# Design review: a nanobody against an Asp23/Gls24 family protein

The target is an Asp23/Gls24 family envelope stress response protein from Syntrophomonadaceae: MHKITDTEIGIIQVSKEVIQTIAGLAAVDCYGLVGMVSQDLQTGISSILGRENVRKGVDVHYTEQGFVIDLYVMMGYGIKIKEVASSVIQKVTYVLRHTAGIPVAAVNVNVKGVKVPGNR

The starting binder is a nanobody (VHH): QVQLQESGGGLVQPGGSLRLSCAASGRTSGLLASSWFRQAPGKEREFVATAVVKSGRTFYADSVQGRFTVSRDNAKNTVYLQMNSLKPEDTAVYYCAILISPSDDVWYIYWGQGTQVTVSS

Modelled complex:
Amino acid sequence: MHKITDTEIGIIQVSKEVIQTIAGLAAVDCYGLVGMVSQDLQTGISSILGRENVRKGVDVHYTEQGFVIDLYVMMGYGIKIKEVASSVIQKVTYVLRHTAGIPVAAVNVNVKGVKVPGNR
Amino acid sequence: QVQLQESGGGLVQPGGSLRLSCAASGRTSGLLASSWFRQAPGKEREFVATAVVKSGRTFYADSVQGRFTVSRDNAKNTVYLQMNSLKPEDTAVYYCAILISPSDDVWYIYWGQGTQVTVSS
Repeated sequence: MHKITDTEIGIIQVSKEVIQTIAGLAAVDCYGLVGMVSQDLQTGISSILGRENVRKGVDVHYTEQGFVIDLYVMMGYGIKIKEVASSVIQKVTYVLRHTAGIPVAAVNVNVKGVKVPGNR
Repeated sequence: QVQLQESGGGLVQPGGSLRLSCAASGRTSGLLASSWFRQAPGKEREFVATAVVKSGRTFYADSVQGRFTVSRDNAKNTVYLQMNSLKPEDTAVYYCAILISPSDDVWYIYWGQGTQVTVSS
């Protein structure tokens, strides 16, 4: 990675992977999420990501309005998707702004599935 | 590589106003956003406001919405924080921060040394 070059002025170097990780960890702390999922478009298969890989369920784009954060998640059965998504958006926005000073313009929650109870 | 010069802090009575400035110099190409944070004694640093360079879009913490205004002079690479209707709870060290992306996929956050704002009668 990179090193701090000036001890009088604080310098924090932030990679795309760091933003993805911070956002993914903030999201999985929210009640109602099973976890982050991969966005593999070639196979169409969604896999729940372990903690060490939550960044792979996050896509980061910066725009003239600020950063847009796309989250790909699996939600729990019986959860009110809209309320959980709103809570996730608020938490991720707050954490990125307060922890890293990232100018977040939008957080989008893409629900890739819901944990289904066993066969009926 | 980047220098931040904060100014404008001081002592003010409740209800008063102050304008903070933060001038950025040095290697500032790729400057994306300027932000203000504050830290009161015994509390964690908290977000105050951000101005996005390209669009001019602004974001505020709920605690300052409607009282504080962040703006930029892009020609001078200077961000301002106009603080109106000041309250004792606004007493803190105010820090300037800038976000720079000199190349794709890497962002740098530079922090100033801070300027003290004290609101008391």

Residues are numbered sequentially along each chain, not by an antibody scheme. All structures and effects on binding described here are computed predictions, with no laboratory measurement behind them.

In the starting model, the binder's CDR3 and the framework residue after it run alongside target residues G10 to K16, pairing backbone to backbone. CDR2 meets the target loop at E64 and Q65 and reaches across to target P103, V104 and A105. The binder's framework residues F37 and F47 cover the end of a target helix around R97 and H98.

Each mutant is built on, and compared with, the best design so far, called the parent sequence.

## The framework face and the CDR3 strand

The first mutant combines S35R and L99Q. In the parent sequence, framework residue S35 only grazes target G101, while L99 of CDR3 rests against target F67 and P103. Predicted binding is greatly reduced, and the pair is dropped. The model cannot place this mutant reliably. A long, charged arginine and a polar glutamine may both be poor partners for this nonpolar patch, but their effects cannot be separated.

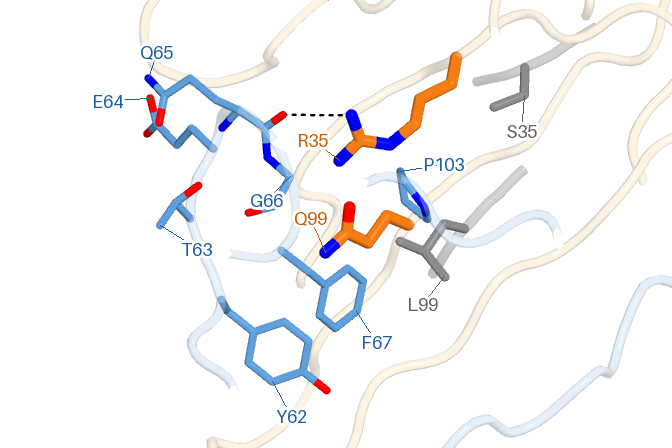
L99Q and S35R are shown near target Y62, F67 and P103, with old side chains in gray, new ones in orange and target residues in blue. The close-ups each come from a single predicted structure, whose polar contacts are dashed; the text counts only contacts that most of the models share.

Y108F removes the hydroxyl from a CDR3 tyrosine that lies against target Q13. Predicted binding is essentially unchanged, and the parent sequence stays. The phenylalanine touches target I11 as well as Q13, and the result suggests that the hydroxyl contributes little.

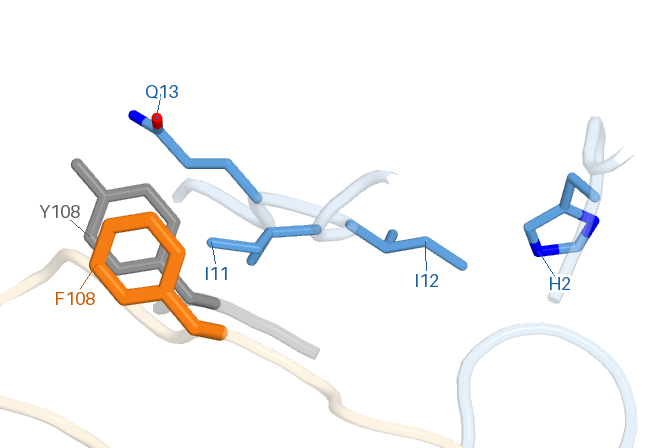
Y108F is shown with target H2, I11, I12 and Q13.

I109V shortens the next binder residue, which makes a backbone hydrogen bond with target I12 and contacts target V14 and A100. The predicted effect is neutral, so isoleucine is retained. Valine keeps the backbone bond and loses the V14 and A100 contacts, while binder W111 gains contact with target I12. The backbone pairing may matter more here than the reach of the side chain.

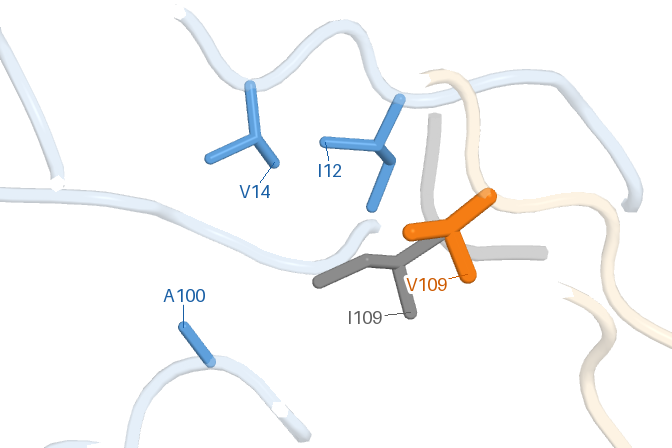
I109V is shown with target I12, V14 and A100.

Y108D puts a small acidic residue in place of the tyrosine resting on target Q13. By the model, this mutant is more likely to bind, and it becomes the parent sequence. The aspartate forms a hydrogen bond to Q13. Since tyrosine and phenylalanine perform alike, the likely reason is that a polar partner suits the glutamine's amide better than a ring does.

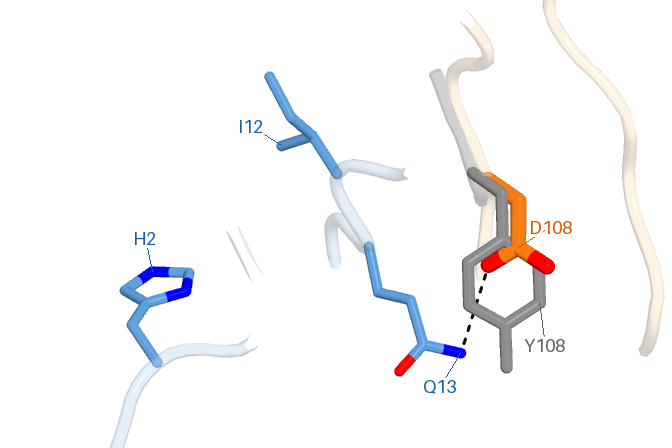
Y108D is shown with target H2, I12 and Q13.

## CDR2 and neighbouring CDR1

T50A, K54E and F59L come together in CDR2. Binder T50 is only in light contact with target P103, K54 forms a salt bridge with target E64, and F59 lies across target R97, V104 and A105. Predicted binding is improved, and all three replacements are carried forward.

Binder A50 still only brushes P103, and L59 settles on P103 and A105, while binder A33 loses its contact with P103. Binder E54 stays against E64, now bringing like charges together. That would normally be a cost, so the contacts do not readily explain the gain. A better fit of the leucine is possible, but no replacement can be credited individually.

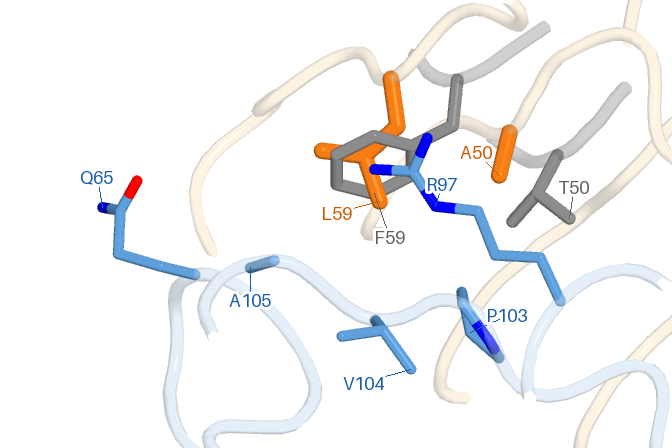
F59L and T50A are shown with target Q65, R97, P103, V104 and A105.

S29D adds a negative charge at a CDR1 position that has no consistent contact with the target. Predicted binding is about the same, and the replacement is not kept. The aspartate finds no lasting partner either, which probably explains why it matters so little.

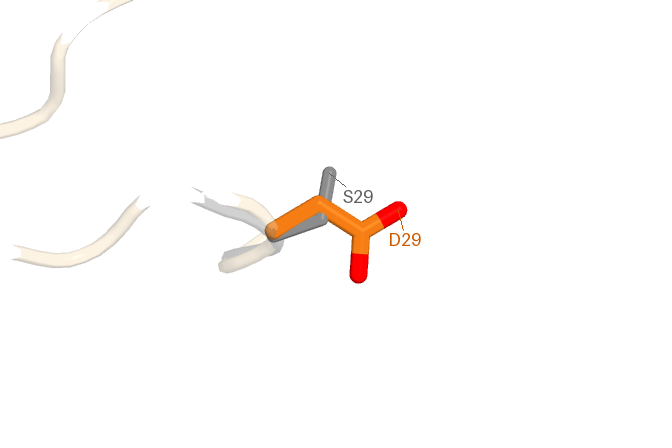
S29D is shown with the old binder laid onto the new pose and no target residue close enough to draw.

## CDR3 along the target strand

I109P replaces the isoleucine whose backbone pairs with target I12 and which, in the current parent sequence, touches target G101. The predicted effect is strongly negative, and the mutant is discarded. No dependable model of the complex emerges. Proline has no backbone NH to donate and fits poorly within a paired strand. Because valine is tolerated here, disruption of the pairing is the likely cause.

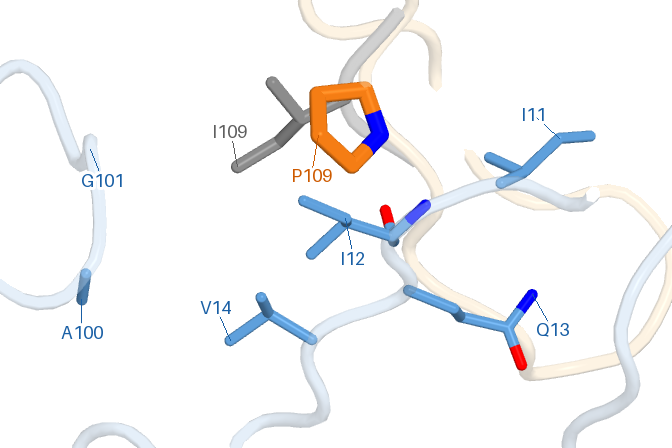
I109P is laid onto the earlier design's pose, beside target I12, V14, A100 and G101.

W107D exchanges a large CDR3 aromatic for a short acid. The tryptophan bonds to target V14 through the backbone and sits among target S15, K16, I19 and F67. This mutant is far less likely to bind, by the model, and is set aside. Its position on the target is uncertain. Although K16 offers a positive charge nearby, aspartate presumably cannot replace the ring's cover of nonpolar I19 and F67.

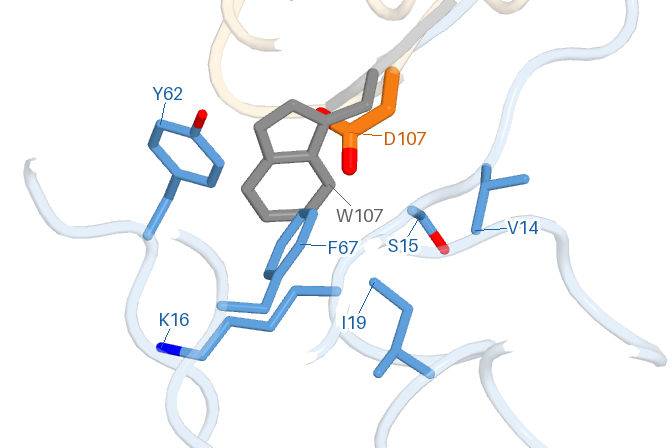
W107D is laid onto the earlier design's pose, among target V14, K16, I19, Y62 and F67.

W107A trims the same tryptophan, with its contacts from target K16 to F67, down to a methyl group. Predicted binding is again sharply reduced, and tryptophan stays. Here too the model settles on no clear arrangement. Since a neutral residue also fares badly, the loss of the large ring is a better explanation for both results than charge alone.

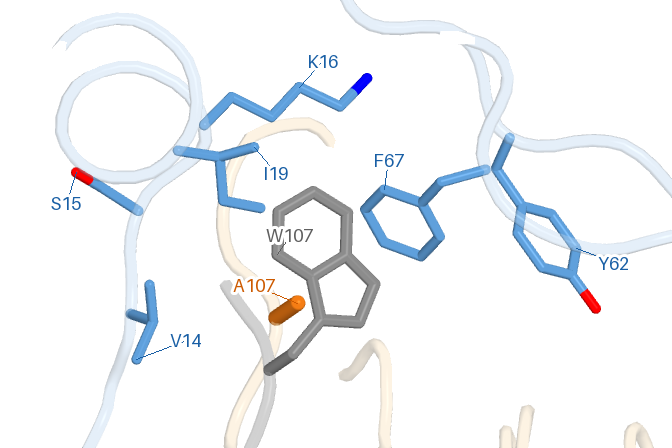
W107A is shown with target V14, S15, K16, I19, Y62 and F67.

## The loops at the rim of the site

R27Y, S55D and L59W make up the next mutant. R27 in CDR1 has no regular target partner. In CDR2, S55 hydrogen bonds to the backbone of target E64, and L59 contacts target P103 and A105. The predicted effect is large and negative, and none of the three is kept.

With no reliable complex to inspect, the cause remains open. Aspartate cannot donate a hydrogen bond as the serine hydroxyl can, and it adds more negative charge near E64. Tryptophan may also be too bulky for a spot that accepts leucine or phenylalanine.

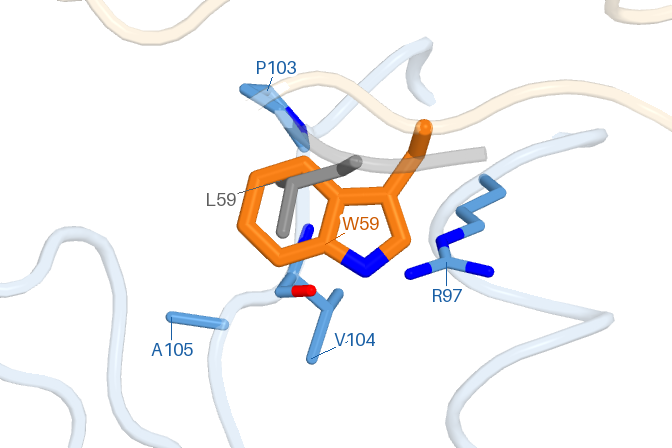
L59W is shown with target R97, P103, V104 and A105.

L31I moves the branch point of a CDR1 side chain that makes no persistent contact with the target. Predicted binding is improved, and this mutant becomes the parent sequence. Isoleucine makes no persistent contact either, so the interface does not explain the result. An effect on the shape of CDR1 is one possibility.

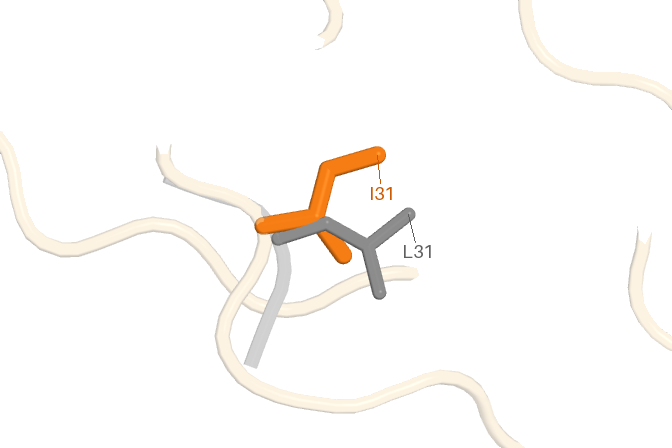
L31I is shown with no target residue near enough to draw.

S101K places a long, positively charged side chain at a CDR3 position that does not steadily engage the target. By the model, the mutant is about as likely to bind as the parent sequence, which stays in place. The lysine gains no stable partner. Elsewhere, binder F47 loses its packing against target H98 and binder W107 its contact with target S15, at no evident cost.

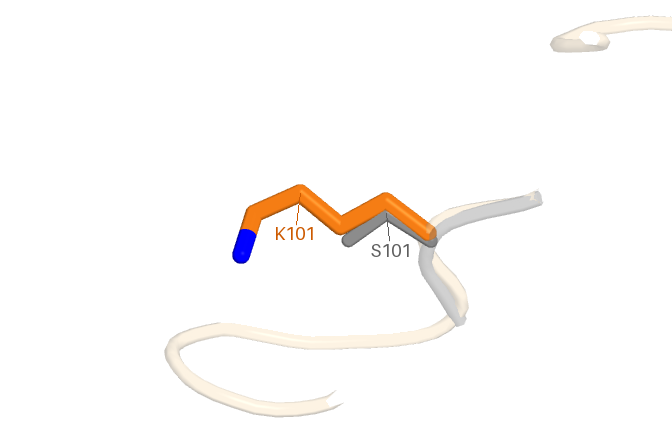
S101K is shown with no target residue within drawing range.

## The E64–G66 loop and the surfaces beside it

V52Q makes a CDR2 side chain longer and polar where valine fits against target Q65 and G66. Predicted binding is reduced, and valine is retained. The glutamine still touches Q65 and adds a hydrogen bond to target Y62, but no longer contacts G66. Binder F47 loses both its packing and its backbone hydrogen bond with target H98, binder R45 gains a backbone hydrogen bond to H98, and binder E54 comes off target E64. The longer side chain seems to shift the binder at a cost that the new bonds do not repay.

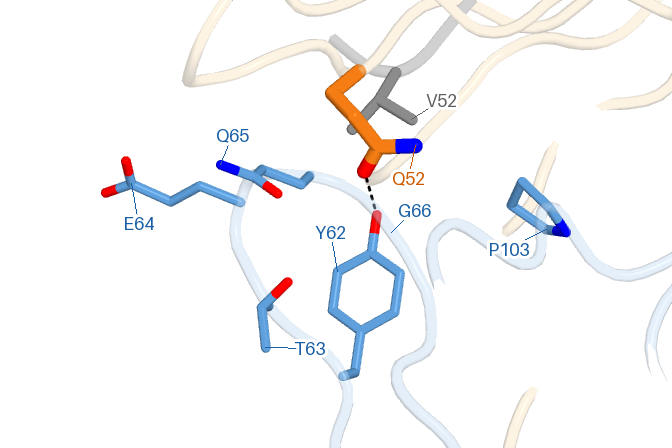
V52Q is shown with target Y62, E64, Q65, G66 and P103.

Another mutant combines L59F, W107F and D108F. In the parent sequence, L59 touches target P103 and A105, and W107 contacts target S15, K16, I19, Y62 and F67. Binder D108 lies against target I11 and hydrogen bonds to target Q13. Predicted binding is greatly reduced, and the set is dropped.

Binder F59 reaches target R97 and V104 in addition to the leucine's partners. F107 keeps the backbone bond to target V14 but loses S15 and Y62, and F108 touches I11 and Q13 without the hydrogen bond. Binder R57 trades its hydrogen bond to target Q65 for contact with A105, binder V52 leaves target G66, and binder Y60 loses a backbone hydrogen bond to R97. The smaller ring at 107 and the missing polar partner for Q13 are plausible causes, though neither is isolated here.

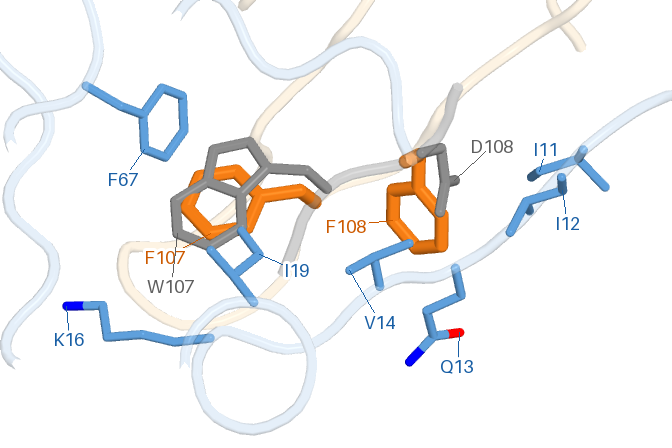
W107F and D108F are shown with target I11, Q13, V14, K16, I19 and F67.

V52A removes the two methyl branches of the valine lying against target Q65 and G66. The mutant is much less likely to bind, by the model, and is not carried forward. It cannot be placed on the target with confidence. Alanine is probably too small to fill the space next to this loop.

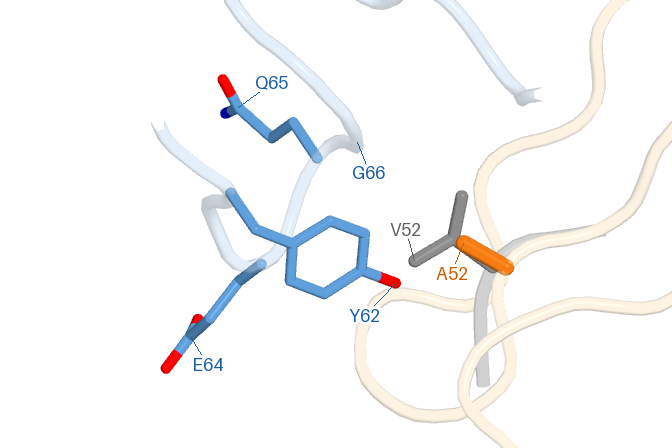
V52A is shown with target Y62, E64, Q65 and G66.

V52G takes away the whole side chain at the same contact with target Q65 and G66. The predicted effect is strongly negative, and the parent sequence stands. Again there is no trustworthy complex, and glycine may loosen CDR2 as well as leave a gap. Together, the glutamine, alanine and glycine results suggest a need for a nonpolar side chain of about valine's size.

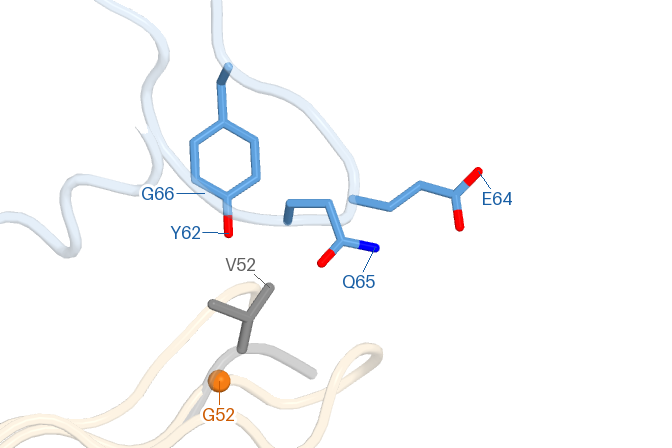
V52G is shown beside target Y62, E64, Q65 and G66.

## CDR3 ahead of the paired strand

S101K is now paired with P102A. Binder S101 has no consistent target contact, and binder P102 only skims target Q13. Predicted binding is improved, and both replacements are kept. The lysine still has no steady partner, and the alanine is just as marginal against Q13. Binder Y60 loses its backbone hydrogen bond to target R97 and binder W107 its contact with target S15, so the contacts do not account for the gain.

S101K alone is neutral in the same parent sequence, which points to P102A, acting either by itself or with the lysine. Removing the proline may let CDR3 approach the target strand with less strain.

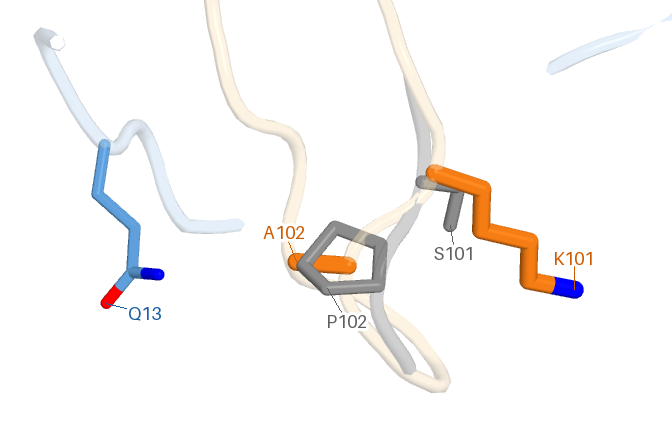
P102A and S101K are shown with target Q13.

## The whole interface

The best design overall carries L31I, T50A, K54E, F59L, S101K, P102A and Y108D. By the model, it is far more likely to bind than the starting nanobody, and its interface is predicted with confidence.

Its sequence is: QVQLQESGGGLVQPGGSLRLSCAASGRTSGILASSWFRQAPGKEREFVAAAVVESGRTLYADSVQGRFTVSRDNAKNTVYLQMNSLKPEDTAVYYCAILIKASDDVWDIYWGQGTQVTVSS

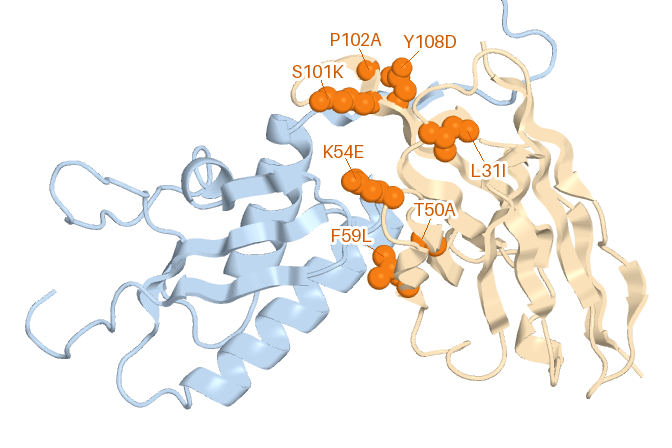
The final complex is shown with the target in pale blue, the binder in pale orange and the side chains that differ from the start as orange spheres.

The predictions favor a binder that pairs its backbone with target G10, I12, V14 and K16, here through binder positions 111, 109, 107 and 105. Along that strand they favor tryptophan at 107, covering target K16, I19, Y62 and F67, and a small hydrogen-bonding residue such as aspartate at 108, facing target Q13. Position 109 accepts isoleucine or valine.

In CDR2, the preferred residue at 52 is valine, set against target Q65 and G66. The best design also keeps serine at 55 for the backbone of target E64, and leucines at 59 and 99 around target P103, though the evidence for these comes only from combined replacements. Isoleucine at binder position 31, and alanine at 102 alongside lysine at 101, improve predicted binding with little or no direct contact.

The predictions argue against proline at 109, a small side chain at 107, and either shrinking position 52 or making it long and polar. More tentatively, they argue against bringing charged or polar groups onto the nonpolar patch around target F67 and P103.